The target is the sulfurtransferase of Litorivicinus lipolyticus.

Target sequence: MKKIKHLTAALLAVTFATATLAEGPMIKRGVASVTVELGDKTCVIERNATAGNQVHEAYNKTGQGMPQPMIVSAGIDTLGELEFIDYMEQASVDSSILVVDTRTENWHEDLHIPCTTNVSFKNFADIKDDALFYLTEVFGVEENDDGSLNFDNAKTIVGYCNGYWCGQTPAMFKRAKYSMVALGYPVEKLKYYRGGMQAWTSLGLTVEGALTK

Starting minibinder sequence: MNKPFEEMTLEEKIELLKEQLLKMVEDELKIRKGKLTEDDAIDIIYNLVFFGDNTEEEKKKIKKELVEVAFKMEAFKEEKLQKTLEKIKNAP

In silico complex, binder last:
Amino acid sequence: MKKIKHLTAALLAVTFATATLAEGPMIKRGVASVTVELGDKTCVIERNATAGNQVHEAYNKTGQGMPQPMIVSAGIDTLGELEFIDYMEQASVDSSILVVDTRTENWHEDLHIPCTTNVSFKNFADIKDDALFYLTEVFGVEENDDGSLNFDNAKTIVGYCNGYWCGQTPAMFKRAKYSMVALGYPVEKLKYYRGGMQAWTSLGLTVEGALTK
Amino acid sequence: MNKPFEEMTLEEKIELLKEQLLKMVEDELKIRKGKLTEDDAIDIIYNLVFFGDNTEEEKKKIKKELVEVAFKMEAFKEEKLQKTLEKIKNAP
């Protein structure tokens, strides 16, 4: 009788130690992590399980920018985190899908969603040839003999920026002078992750960059 | 007060966006630890110029007005940032 109670106490200590090995919060039901292979990079996306963790200081304050509309333009899908991660997984096996950080290079260098390609929205702001370069050399748009654009093989672009207060993805897709839509990009090939870095980091999802140290 | 942005006059839009310029600079300074880069200037100005579904002539006016405010702000006083604002103002 008394020796069984000592074994129970030792089992409680072992149970307490195994409870500290608990998995962190999951990405979705039954899924703790996803592995994506984008370009030449392999990245693991998971949620930070560290006890007492905080949202990264770059994103732990109220944003002062203007909230962007839920819809950039009719026909452009707006994504949440689960849909964005699904597109990352699809892009891992389908080279016709490209996941793009639309922010300026300093933001990408500091902290970004792993394995994403940086194409700054500024390339679509002022100089048409800069925008055309990215359409043809990165996004798979083809130029016809008469100089017009052919979008048949254009990639599906899944774009994000800093958060719902960030206009850079909406600018690249629709609102900039030489935006993708202004140049004829099919709206059904544009996907807008509105939550961006702020929503991503608020969920403790994996990030990469100079500020991870 | 609760008028949608697309229902505002151009003058109302400009005044709203000038207020947002000040707030966005405050946010960027916190992230940049008190010092803006040239990319930050591009980012802040064009974030505001491209907000909403304005015409090209409206965006040109908005850009001019925001750059004139930014020229006067302490955060943009460095010579490199003044040159960047001038490039933005004069972009085609």

All structures and binding effects described here are computed predictions, not experimental measurements.

## Design 1: positions 32 and 56

The binder changes from R to Y at position 32 and E to V at position 56. R32 forms a salt bridge with target D110, while E56 grazes target K177. In predicted binding, the starting design has a large advantage and is retained. The variant cannot be placed reliably on the target. Losing the salt bridge is a plausible cause, but either substitution could be responsible.

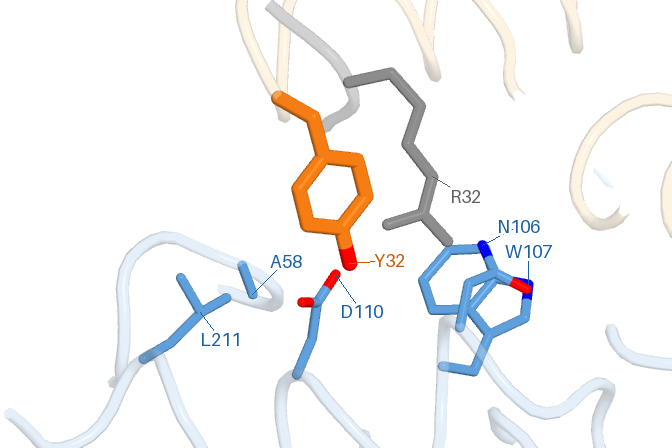
R to Y at position 32, with the old side chain gray, the new one orange, and target residues including W107 and D110 blue. Throughout, dashed lines are the polar contacts of just the one model drawn; the text counts only contacts that most of the models share.

## Design 2: positions 51 and 92

The substitutions are F to L at position 51 and P to E at position 92. F51, in a loop, rests against target M66 and Q68, and the backbone of P92 hydrogen-bonds to target K177. The predicted effect on binding is unfavorable, and both are dropped. E92 preserves the backbone bond, but L51 no longer packs against Q68, suggesting that leucine covers this surface less well than a ring.

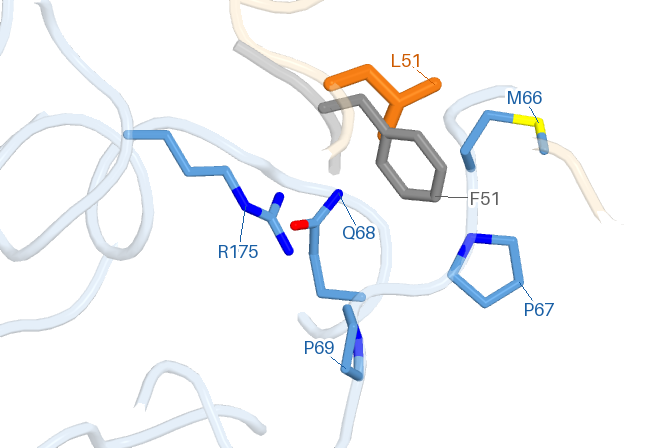
F to L at position 51, beside target M66, P67 and Q68.

## Design 3: position 51

F to Y at position 51 adds a hydroxyl to the ring lying against target M66 and Q68. Binding is predicted to improve, making this the best design so far. Y51 keeps both contacts and hydrogen-bonds to the backbone of target P67. The gain probably comes from adding a polar bond without giving up aromatic packing.

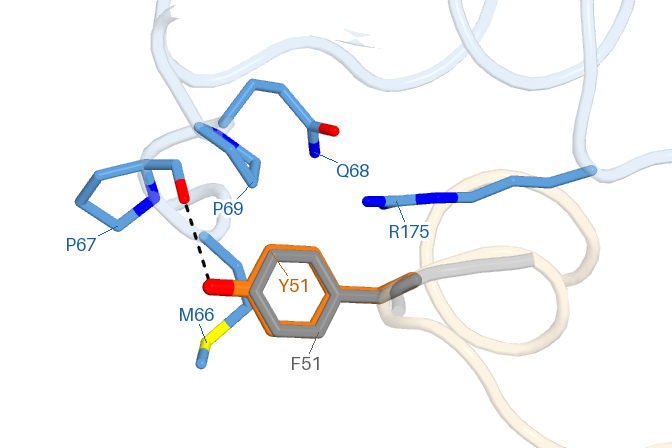
F to Y at position 51, beside target M66, P67 and Q68.

## Design 4: positions 37 and 87

This design combines T to S at position 37 with K to R at position 87. The loop residue T37 hydrogen-bonds to target N106, whereas K87, in helix 4, has no lasting target contact. With both in place, predicted affinity rises, and they are carried forward. S37 only brushes N106 in this model, R87 finds no steady partner, and binder K30 loses its packing against target K61. These contacts do not explain the gain.

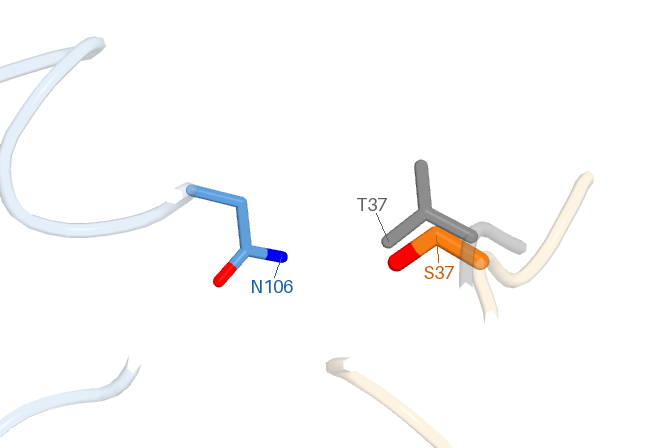
T to S at position 37, near target N106.

## Design 5: positions 28 and 43

The substitutions are E to Q at position 28 and D to M at position 43. E28, in helix 1, lies against target W107, and D43, in helix 2, hydrogen-bonds to target W107 and Q168. Modelled binding is improved, and this becomes the best design so far.

Q28 still touches W107, while M43 packs against target W107, F121 and Q168. Binder N47 gains packing against target G167, although binder M24 and F50 lose it with target G65 and F121, respectively. Burying a carboxylate means stripping away tightly held water, so neutral side chains may suit this aromatic patch better. Neither substitution can be credited alone.

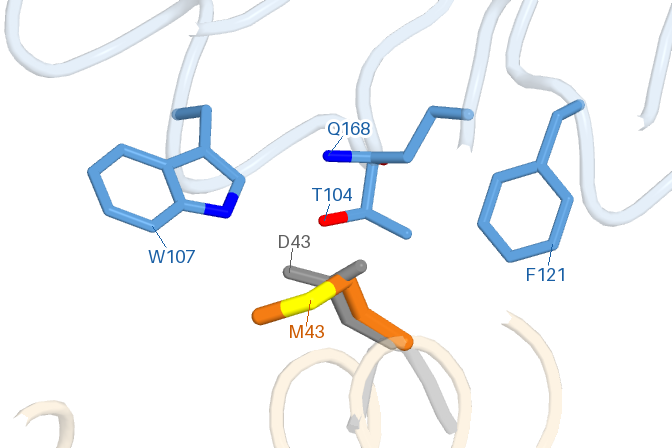
D to M at position 43, among target T104, W107, F121 and Q168.

## Design 6: position 46

Y to F at position 46 removes the hydroxyl from a helix 2 residue that contacts target F121 and A125 and hydrogen-bonds to target D126. Modelled in the complex, the variant seems to bind about as well, and Y46 stays. F46 packs against all three residues. Binder R87 gains a salt bridge with D126, while binder N47 loses its hydrogen bond to the target backbone. The ring appears to matter more than the hydroxyl.

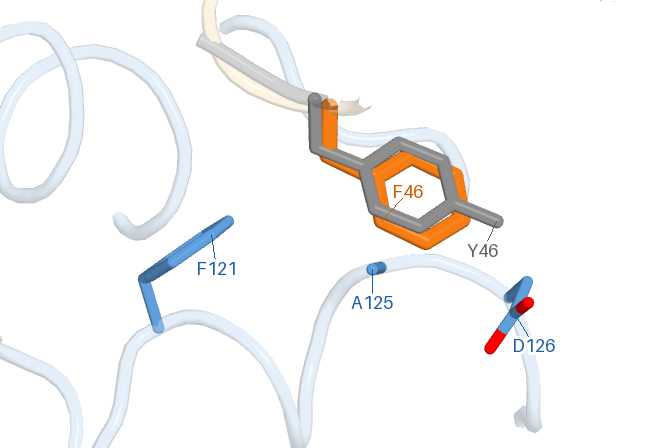
Y to F at position 46, facing target F121, A125 and D126.

## Design 7: positions 24 and 31

Helix 1 receives M to Q at position 24 and I to S at position 31. M24 skims target Q64 and G65, and I31 leans on target W107. The advantage in predicted binding goes to the best design so far. Q24 remains peripheral, S31 makes no stable contact, and binder M43 loses its packing against target F121. Reduced nonpolar cover around W107 is a likely cause, though the substitutions are not separated.

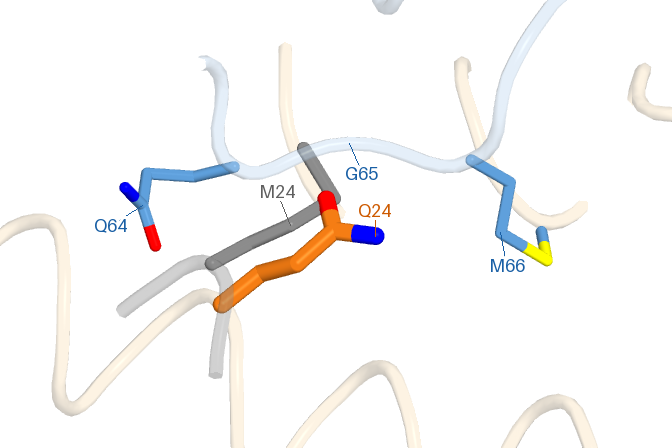
M to Q at position 24, near target Q64, G65 and M66.

## Design 8: position 28

Q to L at position 28 replaces the amide beside target W107 with a branched hydrocarbon. The computed effect on binding is strongly unfavorable, so Q28 stays. No dependable binding arrangement emerges, leaving the new contacts unknown. The site may need a polar tip or the slimmer shape of glutamine.

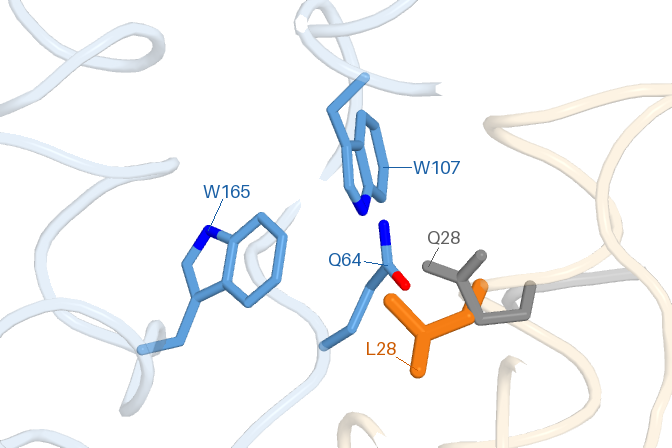
Q to L at position 28, overlaid on the earlier design's pose, with target Q64, W107 and W165.

## Design 9: position 16

L to I at position 16 alters a helix 1 residue that scarcely reaches target M66. Binding is expected to be essentially untouched, and the substitution is not kept. I16 is just as marginal, and binder L17 loses its packing against M66. This edge of the interface seems to tolerate small changes in shape.

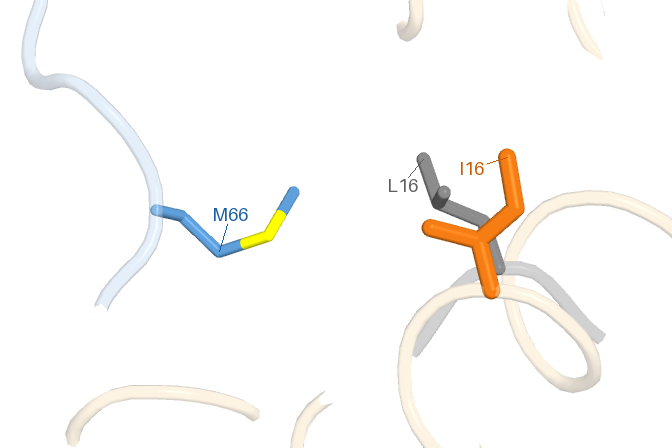
L to I at position 16, near target M66.

## Design 10: positions 28 and 46

Here Q to Y at position 28 accompanies Y to N at position 46. Q28 contacts target W107, while Y46 engages target F121, A125 and D126. Predicted affinity falls sharply, and both are discarded. Y28 still meets W107, but N46 retains only F121, and new contacts elsewhere evidently do not compensate. Losing the ring at 46 and adding bulk at 28 may both contribute.

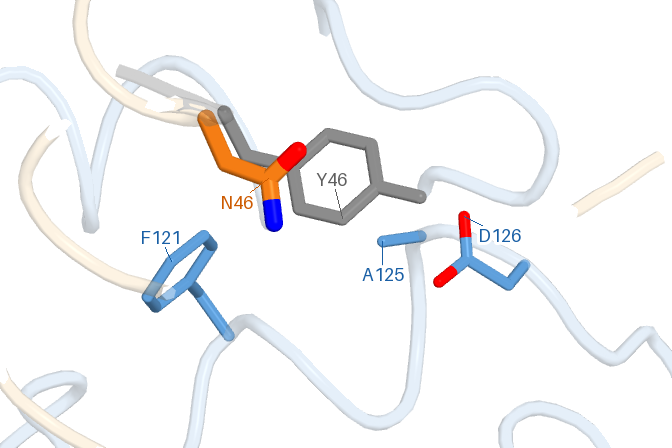
Y to N at position 46, facing target F121, A125 and D126.

## Design 11: positions 27 and 51

The substitutions are D to Y at position 27 and Y to R at position 51. D27, in helix 1, touches target Q64, and Y51 engages target M66, P67 and Q68. Modelled binding is severely impaired, and neither is kept.

Y27 adds a hydrogen bond to the backbone of target A58 and packing against target W165. R51, however, gives up P67 and Q68 and brings a positive charge near target R175, which loses its bond to the backbone of binder G52. Repulsion and lost packing plausibly explain the decline, although a cost from Y27 cannot be excluded.

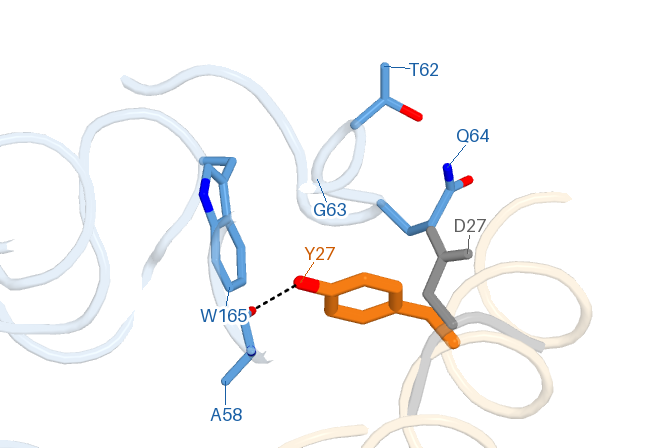
D to Y at position 27, with target A58, Q64 and W165.

## Design 12: position 50

F to E at position 50 exchanges a ring for an acid at the end of helix 2, where F50 sits against target A125, A171, R175 and A176. The modelled variant appears to be a weaker binder, so F50 stays. E50 loses A125, and R175 loses its bonds to binder G52 and D53. Despite the nearby arginine, this alanine-lined patch seems to prefer a nonpolar partner.

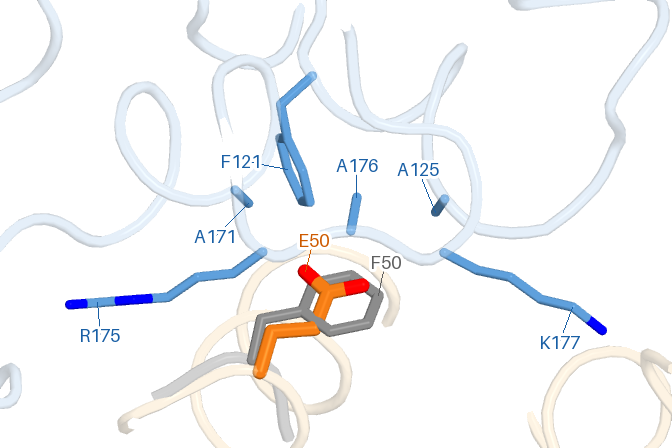
F to E at position 50, among target A125, A171, R175 and A176.

## Design 13: positions 46 and 56

Y to F at position 46 is now paired with E to M at position 56. Y46 contacts target F121, A125 and D126, and E56, in helix 3, lightly touches target K177. Predicted binding favors the best design so far by a wide margin.

F46 packs as in design 6 and M56 settles against K177, while binder S37 and D39 lose contacts with target N106. Because F46 alone is about neutral, the loss points to M56 or to the combination. The negative charge of E56 may complement K177 even without close contact.

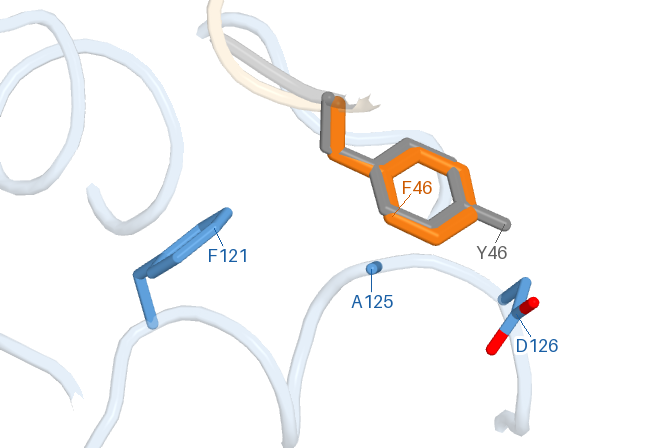
Y to F at position 46, with target F121, A125 and D126.

## Design 14: position 28

Q to H at position 28 swaps the amide beside target W107 for an imidazole ring. The predicted effect on binding is unfavorable, and Q28 remains. H28 keeps the W107 contact and binder N47 gains a hydrogen bond to target Q168, but binder M43 and N47 lose packing against target F121 and G167, respectively. Polarity alone seems insufficient: the results with leucine, tyrosine and histidine all fit a preference for a slender, flexible side chain.

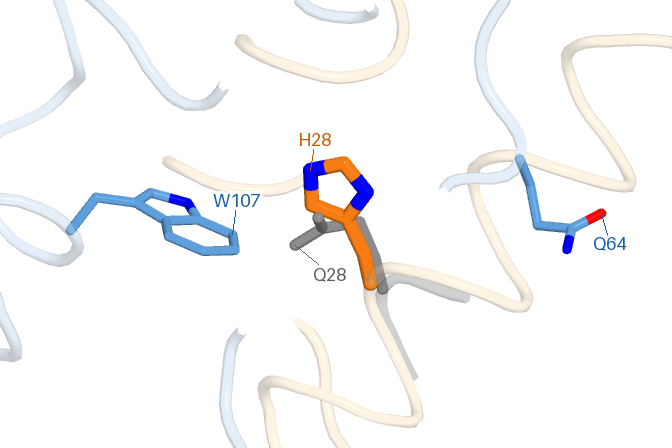
Q to H at position 28, near target Q64 and W107.

## Design 15: position 20

Q to H at position 20 changes a helix 1 residue resting on target M66. Binding is predicted to stay about the same, and Q20 is retained. H20 keeps that contact and hydrogen-bonds to the backbone of target Q64, while binder K23, M24 and L48 add packing along the same target loop. The contacts do not explain why no benefit follows.

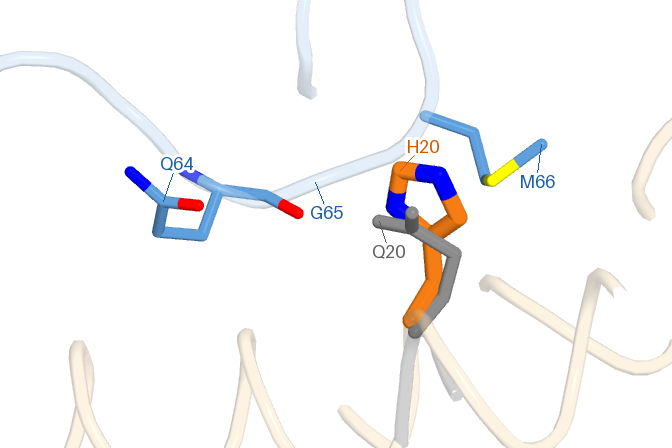
Q to H at position 20, beside target Q64, G65 and M66.

## What the target asks of a binder

Design 5 is the best overall, with predicted binding far better than that of the start. It carries E to Q at position 28, T to S at position 37, D to M at position 43, F to Y at position 51 and K to R at position 87.

Final sequence: MNKPFEEMTLEEKIELLKEQLLKMVEDQLKIRKGKLSEDDAIMIIYNLVFYGDNTEEEKKKIKKELVEVAFKMEAFKEEKLQKTLERIKNAP

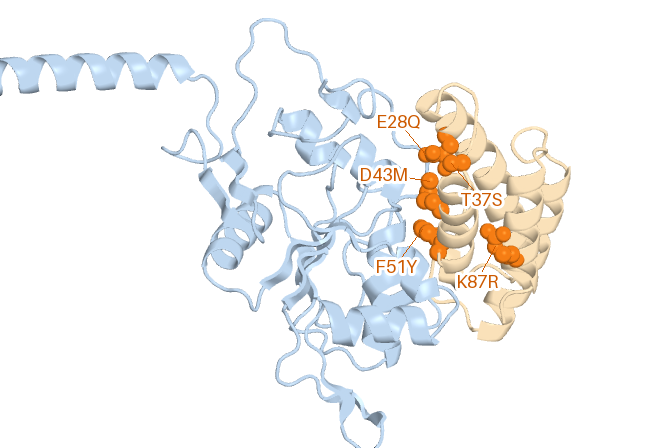
The final complex, with the target pale blue, the binder pale orange and side chains that differ from the start as orange spheres.

The predictions favor a largely nonpolar face on binder helix 2: methionine at 43 against target W107 and F121, an aromatic ring at 46 over target F121 and A125, and phenylalanine at 50 on the alanine patch. At binder position 51 they prefer tyrosine, which both packs and bonds to the target backbone. Helix 1 does best with glutamine at 28 and isoleucine at 31 beside target W107. The support for binder M43 and I31 comes only from paired substitutions.

Around this core, the favored design keeps salt bridges from binder R32, D39 and D53 to target D110, K122 and R175, respectively, and an acid at binder position 56. Binder positions 16 and 20 tolerate the substitutions tried. The predictions argue against leucine or rings at 28 and an acid at 50 and, less directly, against losing the ring at 46 or 51 or placing a positive charge beside target R175.